The binder covers a surface of 7,8-dihydroneopterin aldolase from Alphaproteobacteria made of a short helix, neighbouring strand residues and loops, where nonpolar side chains lie among arginines and glutamates.

Target sequence: MSDRIFLSNLCLYGFHGVMPEEKRLGQRFYIDLSCELDLAPAGQSDDYTRTVCYDALCQLAQEISDNGPFDLIETLGERIAQGILDRFALIRAVRVTVRKPSAPIRATLDHAGIEIRRQR

Starting minibinder, 92 residues: GGKIYSAKQLERAARQIGKDLMRMFLRVYDGLSEEEIEENTKDIDKYDWSYKIEIDDEGNVVIDIYILDDGILYEFTVDLNAIADVFAEELR

The binder's first helix lies across target M19, E21, R24 and L25 and reaches the target loop carrying P104 and R106. Its third strand makes backbone hydrogen bonds to target Y13, S102 and T108, while its third helix covers target Y13, F15, R24 and L25. All structures and binding outcomes here are predictions, with no experimental measurement behind them. Each mutant is built on and compared with the baseline, the best design so far. Residues belong to the binder unless marked as the target's.

With V62->D + Y74->A, predicted affinity rises. On the second strand, V62 only grazes target R28, whereas D62 forms a salt bridge with it, and the bridge from D56 disappears. On the third strand, A74 gives up the tyrosine's contact with target P104, and F76 eases away from target S102. A better-placed charge may explain the gain, but neither substitution is tested alone. Both enter the baseline.

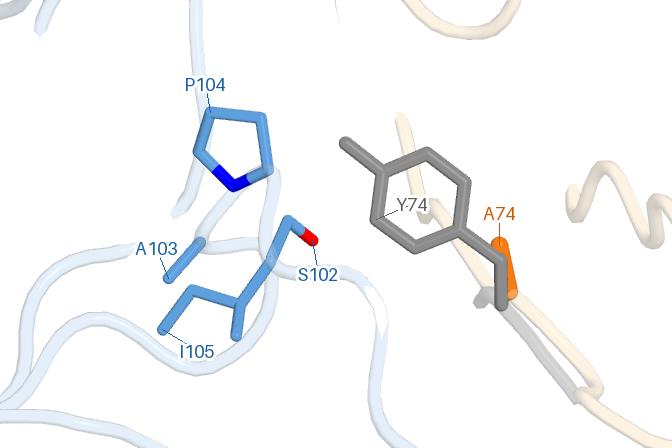
Y74->A near target P104 and I105, with the old side chain gray, the new one orange and target residues blue. In every panel, a dashed line is a polar contact in that particular model; the text goes by what most predictions agree on, which may be fewer bonds.

Y29->F leaves predicted affinity about the same. This first-helix tyrosine rests against target I105 and R106 and hydrogen-bonds to the backbone of the former. Phenylalanine keeps the packing without the bond, suggesting that the hydroxyl adds little. The baseline keeps Y29.

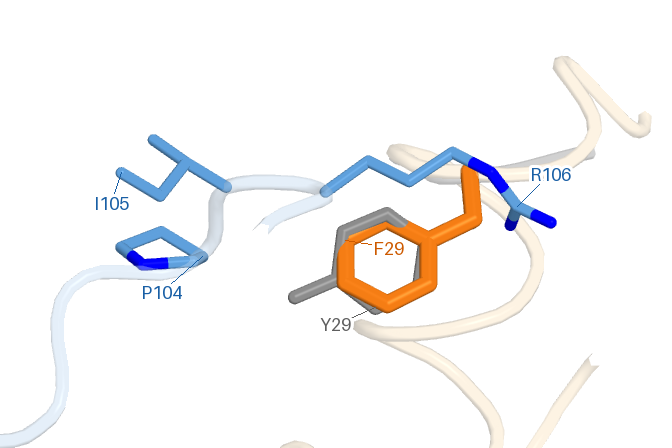
Y29->F beside target P104, I105 and R106.

The F76->Y mutant is more likely to bind, by the model. On the third strand, F76 makes only glancing contact with target S102. Tyrosine settles against target G26, Q27 and S102, hydrogen-bonding to target Q27 and the backbone of target G26, although V28 loses contact with target P104. The added hydroxyl probably anchors the ring among polar partners. Y76 joins D62 and A74 in the baseline.

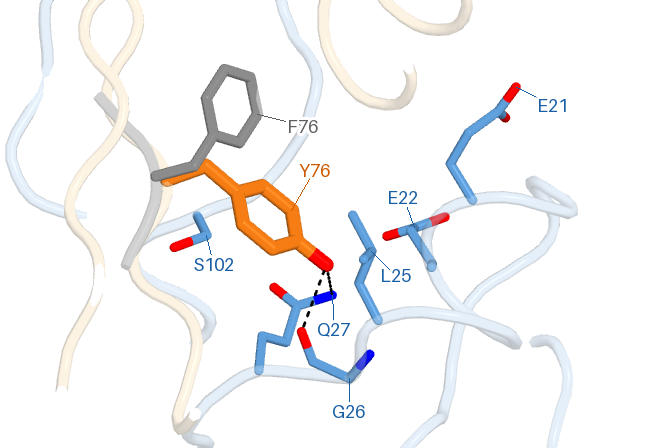
F76->Y with target G26, Q27 and S102.

Y29->F + D57->E makes no appreciable difference to predicted affinity. F29 again keeps its packing while losing the hydrogen bond to target I105, and loop position 57 has no lasting target contact with either acid. Neither substitution is kept.

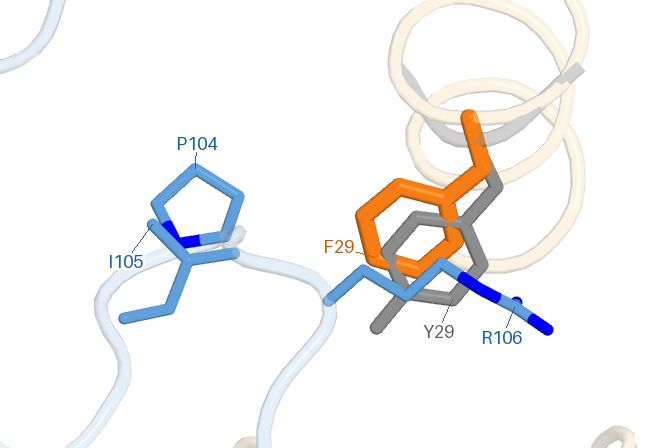
Y29->F next to target P104, I105 and R106.

For I17->F + Y76->R, predicted affinity falls sharply. Position 17, in the first helix, still touches target L25, but L21 no longer does, and D69 loses its salt bridge to target R106. R76 bonds to the backbone of target G26 and S102 but lacks tyrosine's hydrogen bond to target Q27. Either the bulkier ring at 17 or the flexible, charged chain at 76 could disturb the fit.

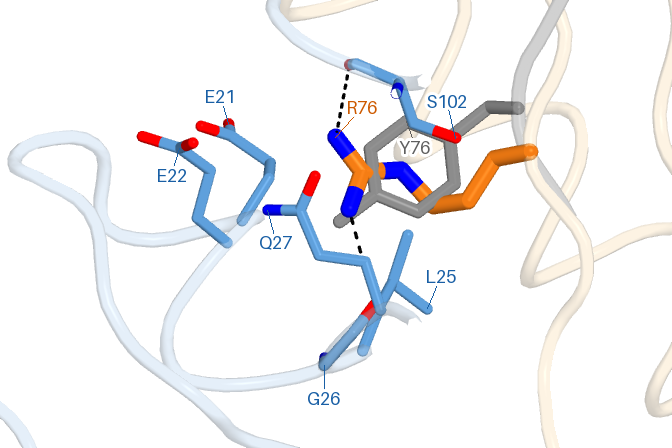
Y76->R among target L25, G26, Q27 and S102.

I17->S + D70->E makes the design far less likely to bind, by the model. The small, polar serine scarcely reaches target L25, which also loses L21. In its loop, E70 preserves the salt bridge to target R106, but the nearby backbone bond from L73 to target T108 is lost. Thinner nonpolar cover over the target's leucine is a plausible cause, though the longer acid may contribute.

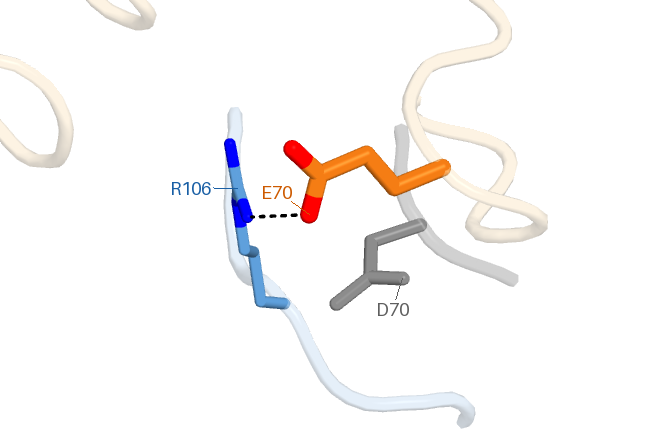
D70->E beside target R106.

With I72->N + A82->F, predicted affinity falls. I72, on the third strand, lies against target R106 and A107; asparagine retains only the arginine contact, and D70 loses its salt bridge there. In the third helix, position 82 meets target Y13 as either alanine or phenylalanine. The cost could come from lost nonpolar surface at 72 or added bulk at 82.

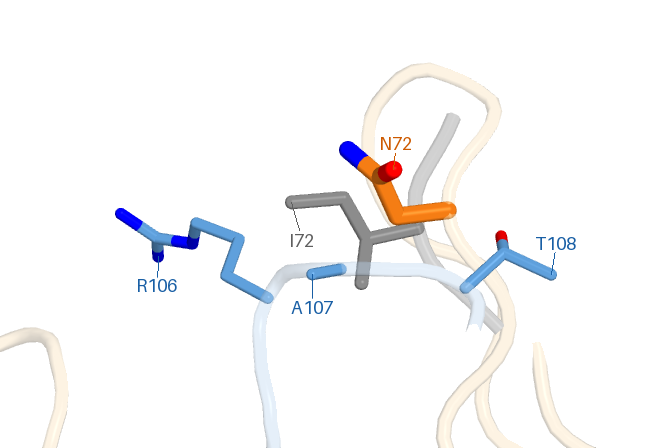
I72->N alongside target R106, A107 and T108.

V28->W + D62->E lowers predicted affinity greatly. Position 28, in the first helix, still contacts target M19, and E62 still pairs with target R28, but L73 loses its backbone bond to target T108. Both side chains grow and may displace the binder, although their own contacts do not explain so large a drop.

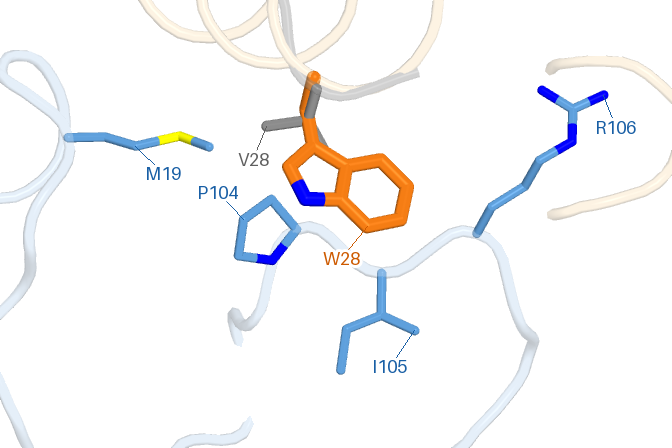
V28->W near target M19, P104 and I105.

The L21->K + V78->E mutant is much less likely to bind, by the model. In the baseline, first-helix L21 rests on target L25, while third-strand V78 lightly brushes target Y13, L25 and G26. The mutant cannot be placed reliably on the target, so its contacts are unknown. Burying charges near the target's leucine would plausibly be costly, since they must shed bound water.

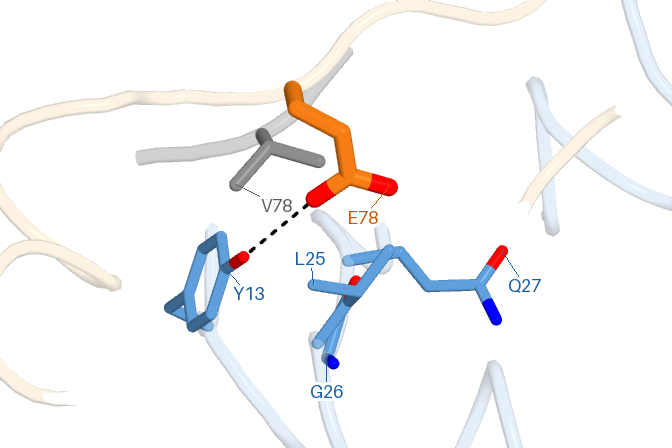
V78->E with target Y13, L25 and G26.

After I72->L + T77->E, predicted affinity drops. Leucine keeps isoleucine's contact with target R106 but not with target A107, and third-strand position 77 stays in marginal contact either way. The salt bridges from D69 and D70 to target R106 disappear, as does the bond from Y76 to target G26. Since leucine and asparagine lose the same contact, shape may matter at 72, though neither is tested alone.

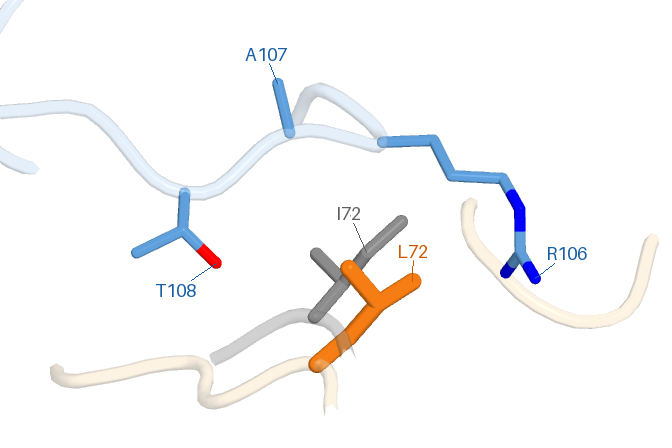
I72->L beside target R106, A107 and T108.

Y29->F, now made alone on the baseline containing Y76, leaves the design about as likely to bind, by the model. The ring still lies against target I105 and R106, and the hydrogen bond again seems dispensable. Tyrosine stays.

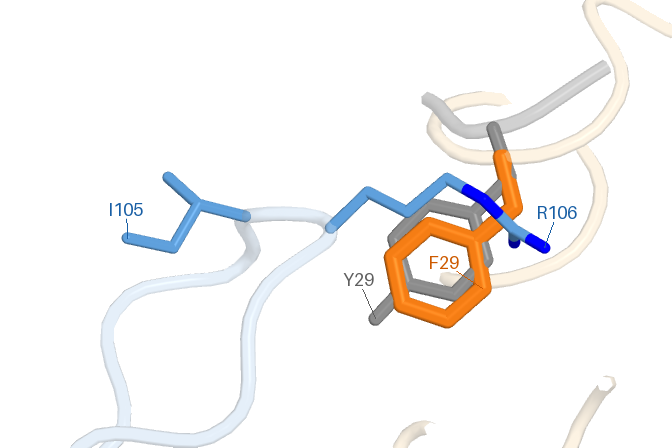
Y29->F with target I105 and R106.

With V86->A, predicted affinity holds roughly steady. Shortening this third-helix side chain removes most of its contact with target R24, but neighbouring F87 now meets that arginine and may compensate. The baseline retains valine.

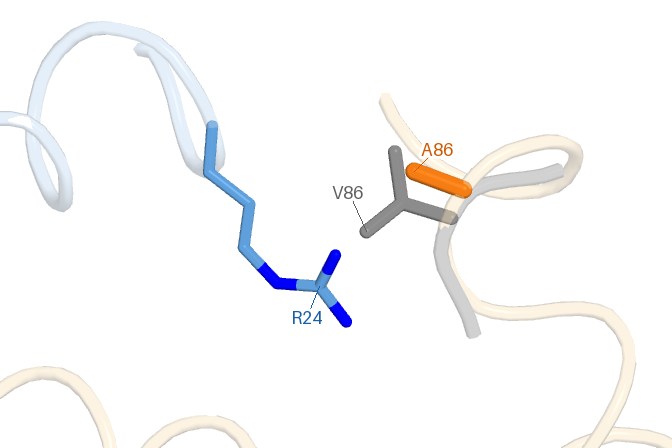
V86->A next to target R24.

F25->D + Y76->F brings a steep fall in predicted affinity. In the first helix, D25 trades packing against target P104 for a salt bridge to target R106, while D70 loses its own. Contacts from I72 to target A107 and from L73 to target T108 also go. F76 lacks the hydrogen bonds to target G26 and Q27, and this reversal of an earlier gain probably explains part of the fall.

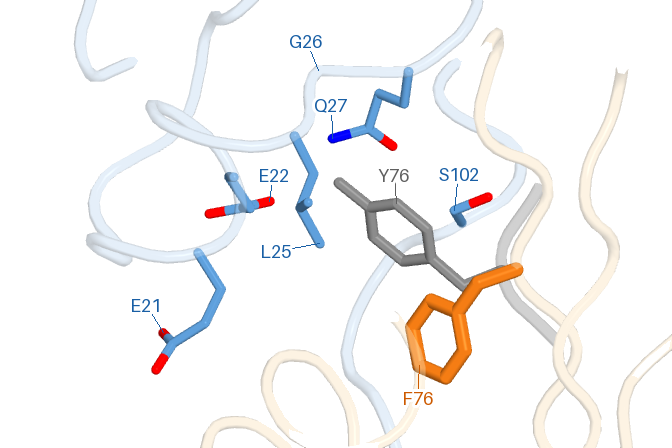
Y76->F near target G26, Q27 and S102.

D20->E + V78->E leaves the design far less likely to bind, by the model. First-helix D20 pairs with target R24 in the baseline, but the mutant yields no dependable arrangement to compare. Both mutants carrying E78 behave this way, which casts suspicion on that charge without clearing E20.

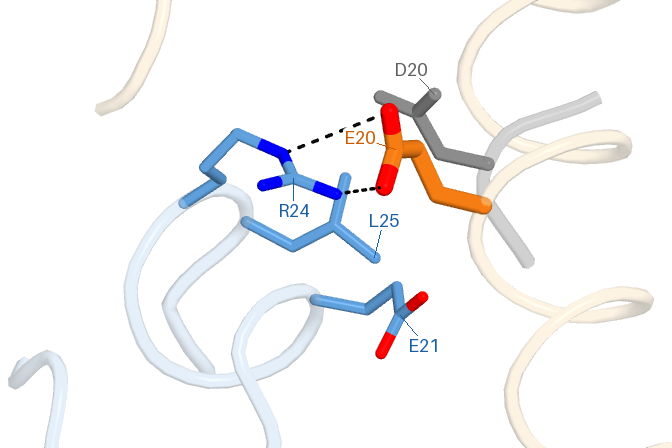
D20->E beside target E21, R24 and L25.

For L21->T + M24->R, the modelled likelihood of binding is much lower. In the baseline, L21 covers target L25, and M24, a helical turn away, spans target M19, E21 and P104. No trustworthy complex emerges for the mutant. A shorter polar residue and a charged one presumably spoil this nonpolar face of the helix, in unknown proportions.

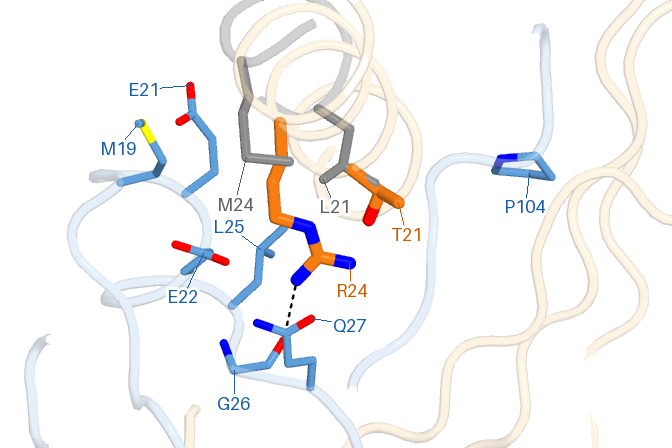
L21->T + M24->R among target M19, E21, L25 and P104.

V78->W sends predicted affinity far down. Tryptophan makes firmer contact than valine, pressing on target L25 and hydrogen-bonding to the backbone of target G26. Elsewhere, however, L21 leaves target L25, Y29 loses its bond to target I105, and D70 separates from target R106. The large ring probably wedges the binder out of position: a residue can gain contacts while the whole interface suffers.

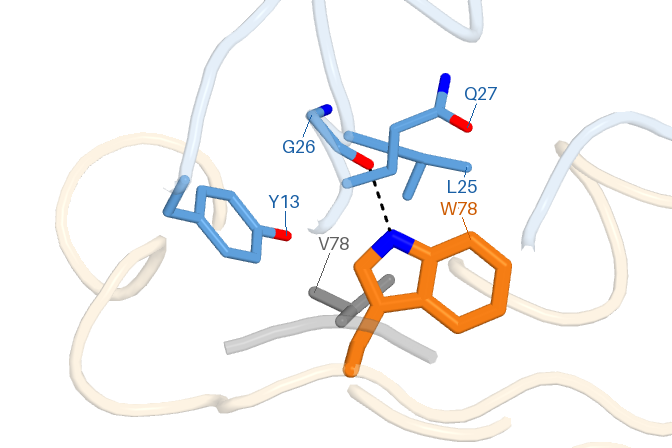
V78->W near target Y13, L25 and G26.

The Y76->L + F87->V mutant is less likely to bind, by the model. Leucine only skims the tyrosine's site and cannot supply its hydrogen bonds to target G26 and Q27. In the third helix, valine falls short of target L25, which F87 reaches, and L21 loses that contact too. Either substitution could account for the decline.

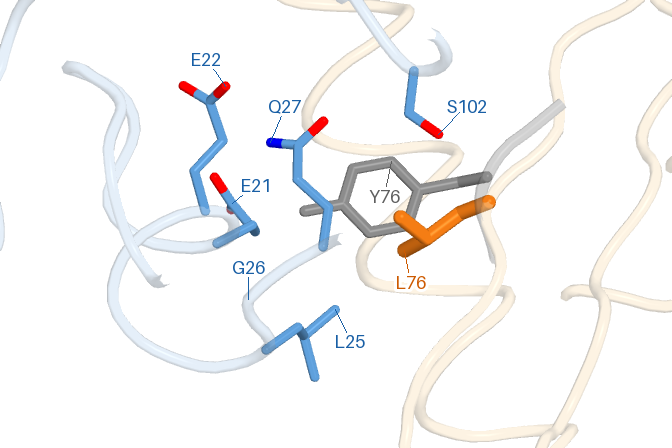
Y76->L with target L25, G26, Q27 and S102.

With D70->R, predicted affinity falls. The aspartate's salt bridge to target R106 is gone, and the arginine finds no stable partner on the target, as expected when like charges face each other. Farther away, L21 loses target L25 and Y76 its bond to target Q27, suggesting a wider shift.

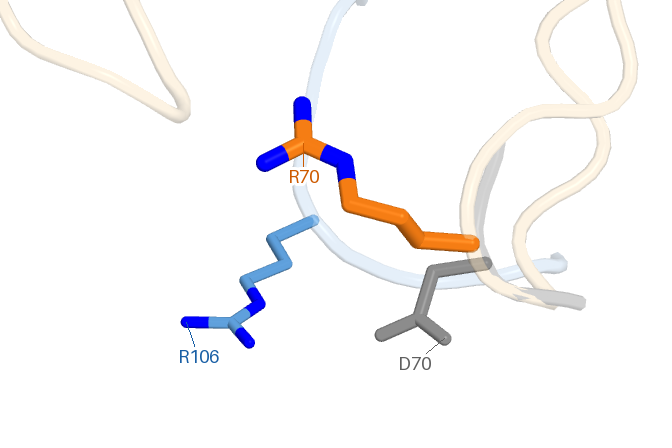
D70->R near target R106.

The best design overall carries V62->D + Y74->A + F76->Y. Its predicted affinity is far above that of the start, and its interface is modelled with confidence.

Final sequence: GGKIYSAKQLERAARQIGKDLMRMFLRVYDGLSEEEIEENTKDIDKYDWSYKIEIDDEGNVDIDIYILDDGILAEYTVDLNAIADVFAEELR

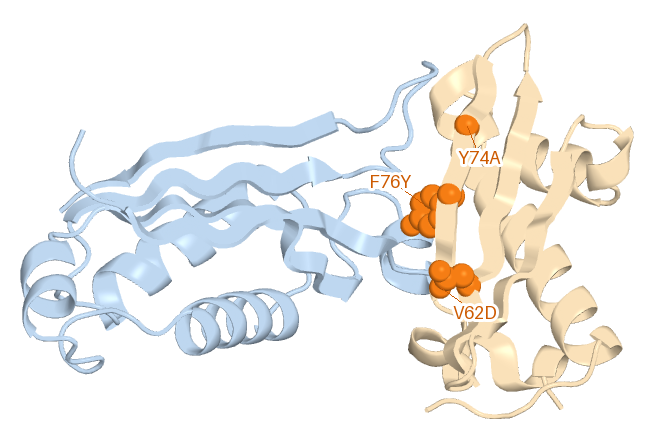
The final complex, with the target pale blue, the binder pale orange and the side chains from V62->D + Y74->A + F76->Y as orange spheres.

Against this target, the predictions most clearly favor tyrosine at binder position 76, where it can hydrogen-bond to target G26 and Q27. They also favor acids facing the target's arginines: D69 and D70 at target R106, and D62, whose gain comes together with A74, at target R28. The preferred designs surround target L25 with nonpolar I17, L21, I83 and F87, cover target P104 with M24 and F25, and set I72 against target R106 and A107, though the evidence here comes from contacts and paired substitutions.

Position 78 appears to need a small nonpolar side chain such as valine, whereas 29 tolerates phenylalanine and 86 alanine. The predictions argue against bulk at 78, a positive charge at 70 and, less directly, polar or charged replacements in the nonpolar patches around target L25 and P104.